Engineer: The surface this nanobody covers is a stretch of beta sheet and a neighbouring helix, mixing acidic and hydrophobic side chains. It belongs to a Yoonia protein containing a transferrin-binding protein B C-lobe/N-lobe beta barrel domain.

Target: MRNFVTGVAALALLGACATPNPPTVTSRAVDRAFDGALEIANLPIAQVDDLPTGTVTYDGQIGADVEGDQLGSVLADMTMIVGFASNDIKGDVTNINLIDQNGDPDQRFDGTLLISGIESNGNLDAGASGLISGVDGSGRAVESDLNLDLEGTVRNGMRDGDSVYGSVTGEARGDLDLTFDGVFFGNN

Starting nanobody: QVQLVETGGGLVQPGGSLRLSCTASGFTISKYFMHWVRQAPGKGLEWLSSISARLGTTSYADSVKGRFTISRDNAKNTLYLQMNSLQPDDTAVYFCARVWMLKSRFLLLYWGQGTQVTVSS

Computed backbone of the complex, before any changes:
Amino acid sequence: MRNFVTGVAALALLGACATPNPPTVTSRAVDRAFDGALEIANLPIAQVDDLPTGTVTYDGQIGADVEGDQLGSVLADMTMIVGFASNDIKGDVTNINLIDQNGDPDQRFDGTLLISGIESNGNLDAGASGLISGVDGSGRAVESDLNLDLEGTVRNGMRDGDSVYGSVTGEARGDLDLTFDGVFFGNN
Amino acid sequence: QVQLVETGGGLVQPGGSLRLSCTASGFTISKYFMHWVRQAPGKGLEWLSSISARLGTTSYADSVKGRFTISRDNAKNTLYLQMNSLQPDDTAVYFCARVWMLKSRFLLLYWGQGTQVTVSS
């Protein structure tokens, strides 16, 4: 939002200053996500004989550091559906929250990423992609194409094969250019 | 497949210097945030320094700022930590790592076996 009045054509574009969606996570939720990720990261990797035989839905989160046109982190919800007989991965990433460098939630981006990939012997290799939109630091509406790479393993928690954990890397390109480095984790 | 190997540790007198190296295989270090952490005897992990993927922006813990310098050589796929003005409290096993980090909290994704640094007269 500019502090003074001007009547030029650029104001027609900027006269629609966008309002960011309020975040849907708190600083406490960020701390809980770190705790959850750590718990699952310490679980033993499932051996082939321990893997489920059907389709399992894992609900969890993605937490990643962000560099580029924004600095900080993201925390998002993840649903990962793994077919152990079909060897496929599907799902989505939703509720994508930007967190600033102080650890304070900043905004929720609009958009859903679709997960698609392959399971092999408990190894998970998937991508997540989609359009996201939000508001930049000058109040402009922005849109970027987000592409994430998910690589990880199935883990044994309270039951064999009930958890997943791995790395997230990727980038957003468009109005915001960003890189991501972090983790995904989830439970059944 | 992903592997990090730290070298360059050793015994050094107070006030001395060491340069640690971390050679990565299975991934390209310039595409990821890279970090140095250490674990002193009987203590938990302490984050020391980071270098960002795209911008190469460096950051440091207050305990090492001005004495330690993180850098990388992309052609050698190698991360470095230059440590100057070493003191006995710097005695630890040093690791390079990929992490998720926010505020003072961090979660290790990959790390090496570490290299021992001992600062003693």
């Amino acid at each position: 939002m500019r502090n003074f009045v001007t009547g030029v054509a650029a104001l027609a574009l900027l006269g629609a200053c966008a309002t960011p969606n309020p975040p849907t996570v708190t600083s406490r939720a960020v701390d809980r996500a770190f705790d959850g990720a750590l718990e699952i990261a310490n679980l033993p990797i499932a051996q082939v004989d321990d893997l489920p035989t059907g389709t399992v839905t894992y609900d969890g989160q993605i937490g990643a550091d962000v560099e580029g046109d924004q600095l900080g982190s993201v925390l998002a919800d993840m649903t990962m559906i793994v077919g152990f007989a079909s060897n496929d991965i599907k799902g989505d990433v939703t509720n994508i929250n930007l967190i600033d460098q102080n650890g304070d939630p900043d905004q929720r981006f609009d958009g859903t990423l679709l997960i698609s990939g392959i399971e092999s012997n408990g190894n998970l290799d998937a991508g997540a992609s989609g359009l996201i939109s939000g508001v930049d630091g000058s109040g402009r509406a922005v849109e970027s194409d987000l592409n994430l790479d998910l690589e990880g393993t199935v883990r044994n928690g309270m039951r064999d094969g009930d958890s997943v954990y791995g790395s997230v890397t990727g980038e957003a390109r468009g109005d915001l250019d960003l890189t991501f480095d972090g983790v995904f984790f989830g439970n059944n | 497949q992903v592997q990090l190997v730290e070298t360059g540790g050793g015994l050094v007198q107070p006030g001395g210097s060491l340069r640690l190296s971390c050679t990565a295989s299975g991934f390209t270090i310039s595409k990821y945030f890279m970090h140095w952490v250490r674990q002193a005897p009987g203590k938990g992990l302490e984050w020391l320094s980071s270098i960002s993927a795209r911008l190469g922006t460096t950051s440091y813990a207050d305990s090492v700022k001005g004495r330690f310098t993180i850098s990388r050589d992309n052609a050698k796929n190698t991360l470095y930590l230059q440590m100057n003005s070493l003191q006995p409290d710097d005695t630890a096993v040093y690791f390079c790592a990929r992490v998720w980090m926010l505020k003072s909290r961090f979660l290790l994704l990959y790390w090496g076996q570490g290299t021992q640094v001992t600062v003693s007269s």

Analyst: All structures and outcomes here are computed rather than measured. Nanobody numbering is sequential, not an antibody scheme, and each trial is compared with the baseline, the best design so far.

Engineer: In CDR2, Arg54 touches target Thr179 and hydrogen-bonds through its backbone to target Glu67, near the target's positive Arg173. What does R54Q do?

Analyst: It ranks about the same and is not kept. Gln54 only grazes Glu67 and Thr179, so lost contact may offset any relief from repulsion.

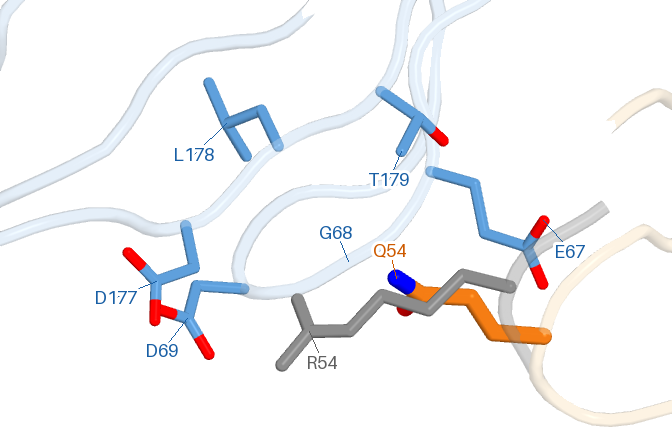
R54Q, old side chain gray and new orange, with target residues including Glu67 and Thr179 in blue. The close-ups each come from a single predicted structure, whose polar contacts are dashed; the description keeps to bonds found in a majority of the models.

Engineer: What about L55P with W100G? Leu55 contacts target Glu67, while Trp100 in CDR3 lies against target Ala33, Phe34, Gly63, Ala64 and Val183.

Analyst: Predicted binding is far weaker, with no reliable pose. Glycine probably leaves that patch unfilled, and proline cannot donate a backbone hydrogen bond; either could be responsible.

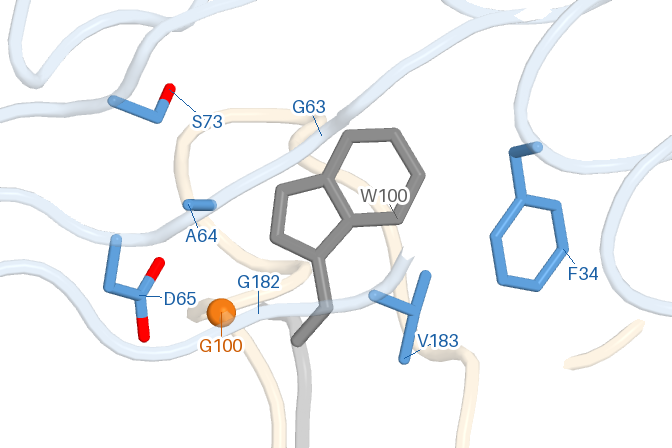
W100G beside target Phe34, Gly63, Ala64 and Val183.

Engineer: Ser52 and Leu55 both hydrogen-bond to target Glu67. How does S52D with L55V fare?

Analyst: The ranking hardly moves, and the baseline stays. Asp52 puts a negative charge near Glu67 and Val55 makes no lasting contact, so the contacts don't explain this tolerance.

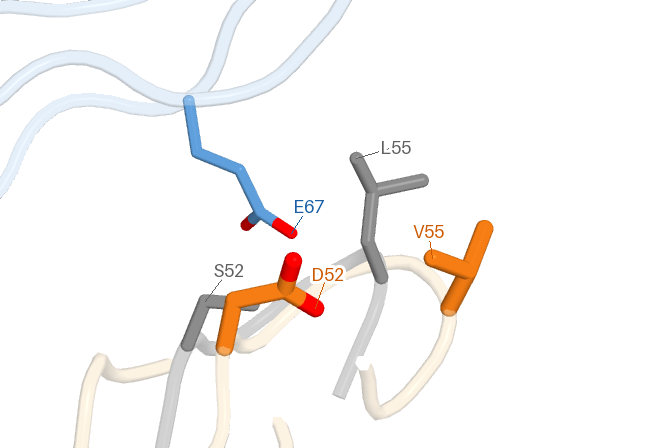
S52D and L55V with target Glu67.

Engineer: And W100D alone, replacing the ring between target Phe34 and Val183?

Analyst: Predicted affinity decreases sharply, and no dependable pose emerges. Burying a carboxylate in this nonpolar patch is probably costly.

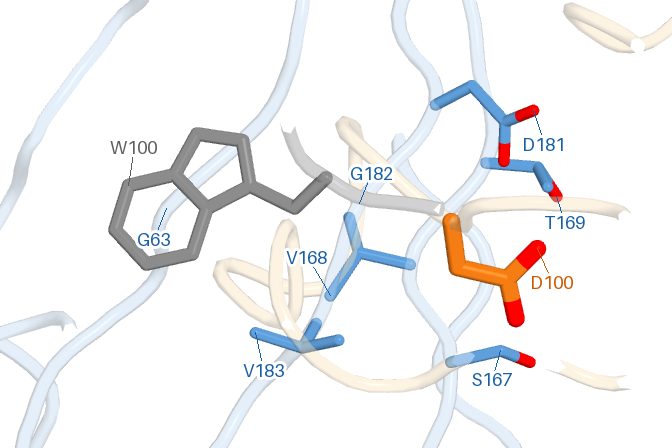
W100D laid onto the baseline pose, near target Gly63, Asp181 and Val183.

Engineer: S52N with R98Y changes the serine bonded to target Glu67 and the CDR3 arginine salt-bridged to target Asp181. What follows?

Analyst: The pair ranks far worse and cannot be placed confidently. Losing the salt bridge is a plausible cause, though neither replacement is isolated.

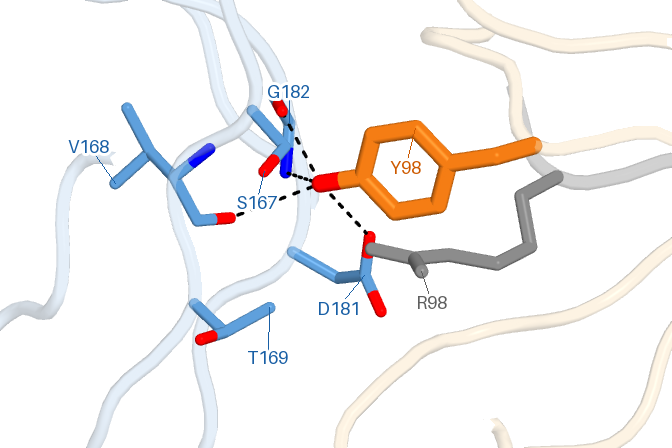
R98Y near target Ser167, Val168 and Asp181.

Engineer: What of R54N with W100R, at the residues touching target Thr179 and the Phe34 patch, respectively?

Analyst: The modelled interaction gets much weaker, leaving the pose uncertain. Charge at position 100 may again be the trouble, but Asn54 could contribute.

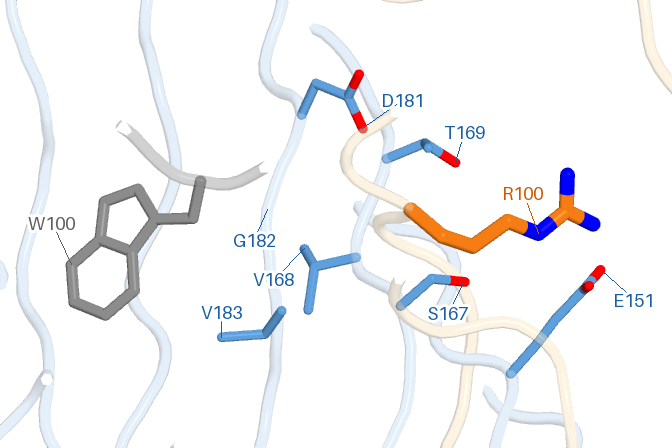
W100R laid onto the baseline pose, near target Glu151, Asp181 and Val183.

Engineer: W100Y puts a different ring where tryptophan meets that patch. Does it matter?

Analyst: Predicted affinity is essentially unchanged, so tryptophan stays. Tyr100 still touches target Phe34, Gly63, Ala64 and Val183, suggesting that either large aromatic can cover them.

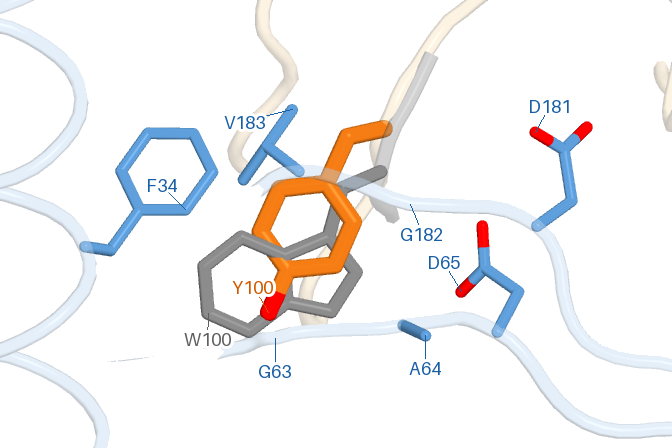
W100Y among target Phe34, Gly63, Ala64 and Val183.

Engineer: S52T adds a methyl to the serine hydrogen-bonded to target Glu67. What happens?

Analyst: It ranks far better and becomes the baseline. Thr52 keeps that bond, while Arg54 gains one to target Thr179, and Arg98 bonds to target Ser167 and the Val168 backbone. Some CDR3 contacts disappear, but the branched side chain may steady CDR2 while preserving the hydroxyl.

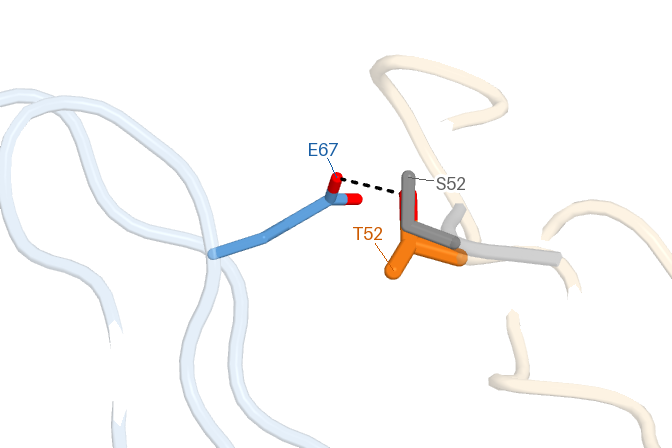
S52T beside target Glu67.

Engineer: In CDR3, Arg105 meets the target helix at Asp31 and Phe34 and forms a salt bridge with its Asp35. How about R105Y?

Analyst: Predicted binding is similar, and arginine remains. Tyr105 rests against Asp31 and Phe34, perhaps trading the salt bridge for ring packing.

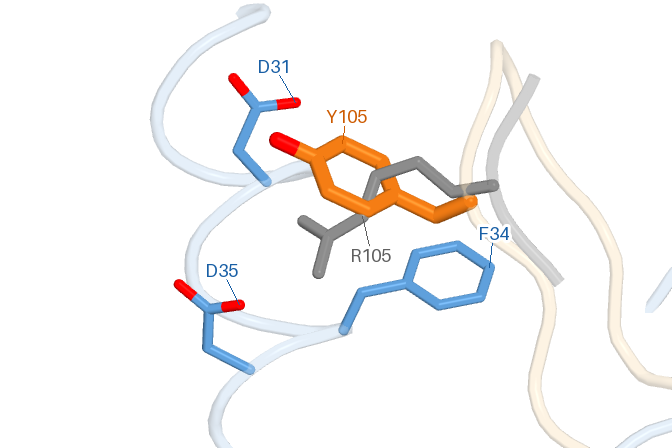
R105Y with target Asp31, Phe34 and Asp35.

Engineer: Phe33 in CDR1 spans target Asp65, Val66, Glu67 and Asp181, with a backbone hydrogen bond to the last. What does F33L do?

Analyst: It is expected to hurt. Leu33 merely brushes Asp65, and nanobody Leu55 loses its hold on Glu67. The broad ring probably both covers the strands and supports CDR2.

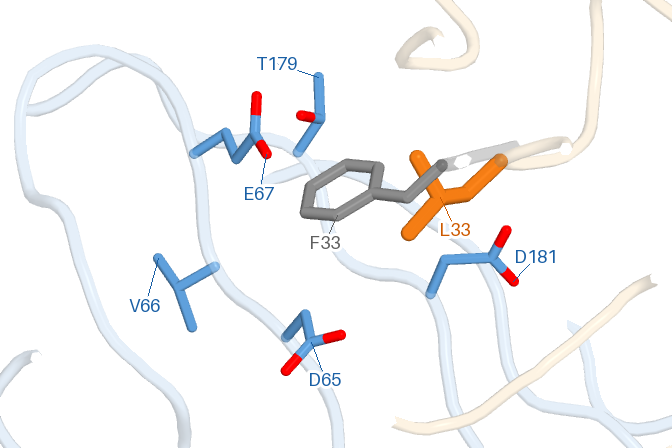
F33L near target Asp65, Val66, Glu67 and Asp181.

Engineer: And L107D, where the CDR3 leucine sits against target Ala37 and Leu38?

Analyst: Predicted affinity decreases greatly, without a trustworthy pose. This hydrophobic helix face probably cannot compensate for stripping water from aspartate.

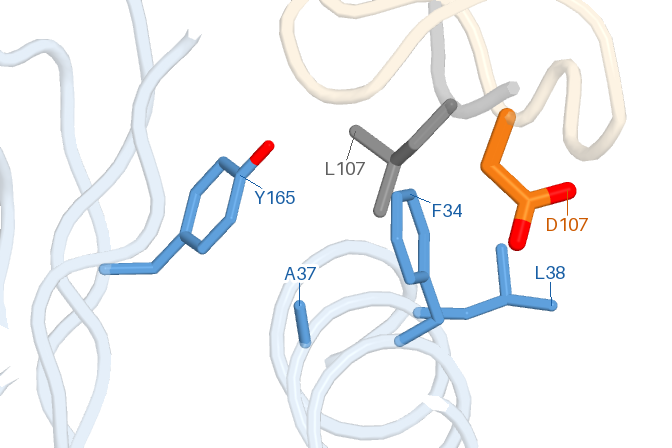
L107D laid onto the baseline pose, beside target Phe34, Ala37 and Leu38.

Engineer: Tyr32 in CDR1 touches target Thr169 and Asp181, and Leu109 in CDR3 touches target Val183. How does Y32V with L109I compare?

Analyst: Predicted binding is stronger, and both carry forward. Val32 retains the Asp181 contact, while Ile109 reaches target Ser167, Gly182 and Val183. Isoleucine may fit the sheet better, but the credit cannot be assigned to either alone.

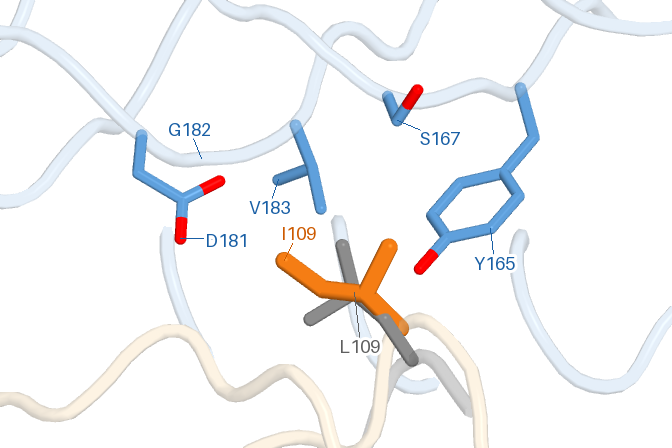
L109I with target Ser167, Gly182 and Val183.

Engineer: Ala53 and Leu55 both make backbone hydrogen bonds to target Glu67, and the leucine also leans on it. What about A53G with L55G?

Analyst: The modelled interaction gets weaker. Both bonds survive, so lost packing or a floppier loop may be responsible.

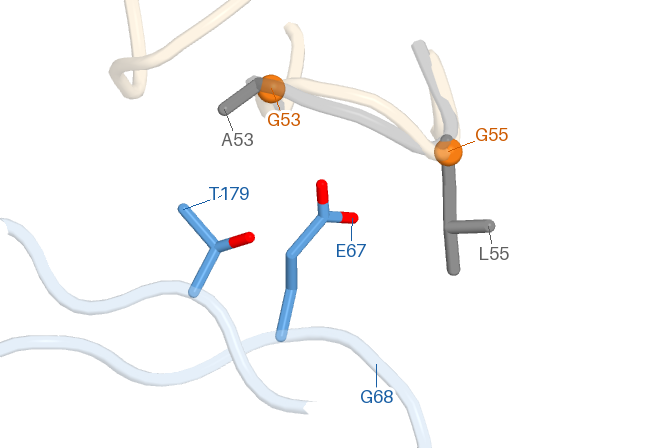
A53G and L55G near target Glu67, Gly68 and Thr179.

Engineer: Leu108 in CDR3 only skims target Tyr165. Does L108M change anything?

Analyst: The ranking holds level, so leucine stays. Methionine makes the same marginal contact, which probably explains it.

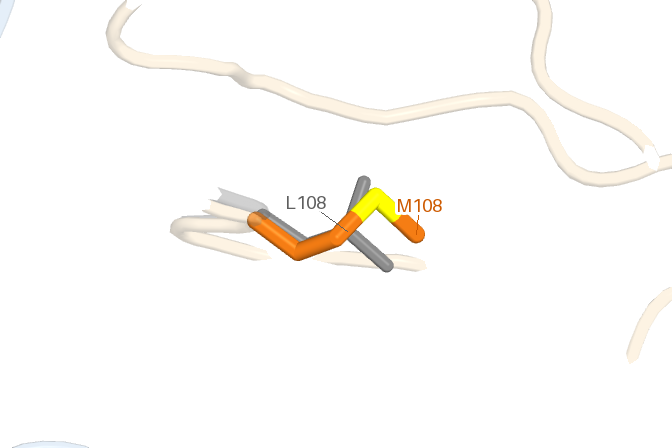
L108M, with no target residue close enough to draw.

Engineer: Phe106, in the same loop, scarcely reaches target Phe34. And F106L?

Analyst: Predicted affinity increases, making this the baseline. Leu106 lightly brushes target Phe34 and Leu38, too little to explain the gain.

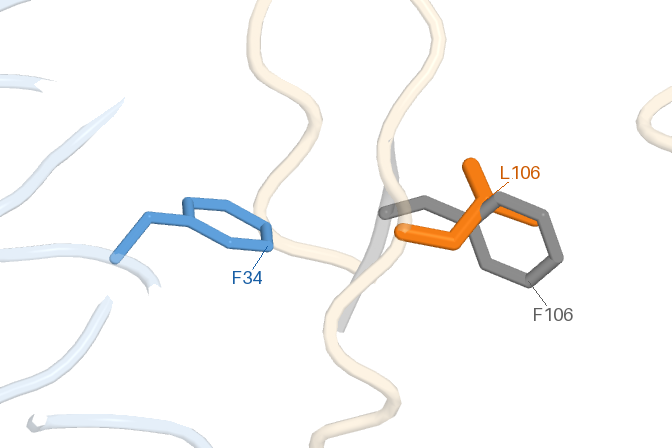
F106L near target Phe34.

Engineer: Ile109 now rests on target Gly182 and Val183. How does I109E fare?

Analyst: It ranks far worse. Glu109 lies near target Asp181, and nanobody Arg98 loses its bonds to target Ser167 and Val168. Charge repulsion and lost packing probably act together.

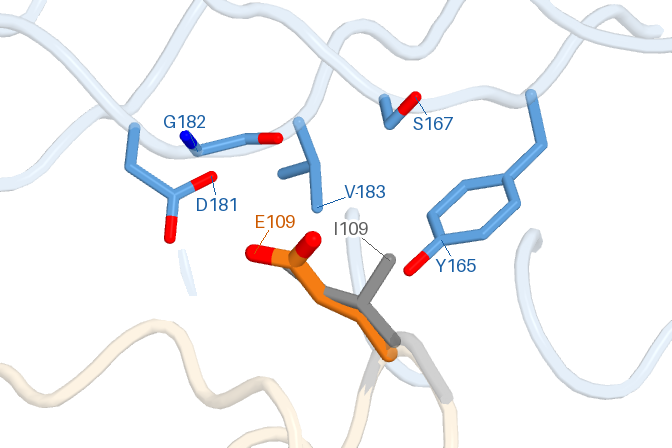
I109E beside target Ser167, Asp181 and Val183.

Engineer: Leu107 currently contacts target Phe34, Ala37 and Leu38. What about L107I?

Analyst: Predicted binding is weaker. Isoleucine touches the same residues, so contacts alone don't explain it; branching nearer the backbone may fit less well.

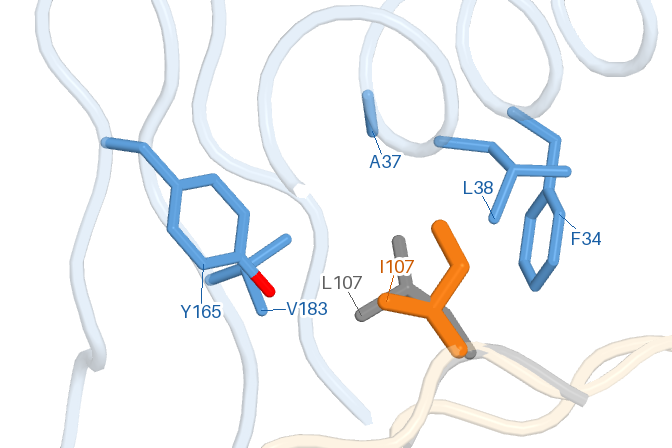
L107I with target Phe34, Ala37 and Leu38.

Engineer: Which design ranks best overall?

Analyst: The one carrying Y32V, S52T, F106L and L109I. It ranks far better than the start and has a confidently predicted interface.

Final nanobody: QVQLVETGGGLVQPGGSLRLSCTASGFTISKVFMHWVRQAPGKGLEWLSSITARLGTTSYADSVKGRFTISRDNAKNTLYLQMNSLQPDDTAVYFCARVWMLKSRLLLIYWGQGTQVTVSS

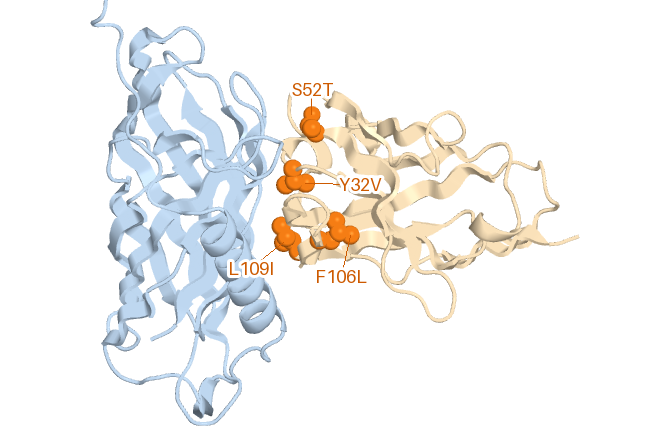
The final complex, target pale blue and nanobody pale orange, with side chains that differ from the start as orange spheres.

Engineer: What does this target want from a binder?

Analyst: The predictions favor aromatic residues at two nanobody positions: tryptophan or tyrosine at 100, between the target's helix and sheet, and phenylalanine at 33 across the strands. They also favor leucine at 107 against the helix and an aliphatic residue at 109 over target Val183, with Ile109 and Val32 supported as a pair. Leu106 is preferred to phenylalanine for unclear reasons.

Among polar contacts, they favor Thr52 and the CDR2 backbone around target Glu67, and probably Arg98 against target Asp181. Nanobody positions 54, 105 and 108 tolerate some change. Aspartate at 100 or 107 and glutamate at 109 are expected to hurt badly; leucine at 33, isoleucine at 107 and paired glycines at 53 and 55 carry smaller predicted costs.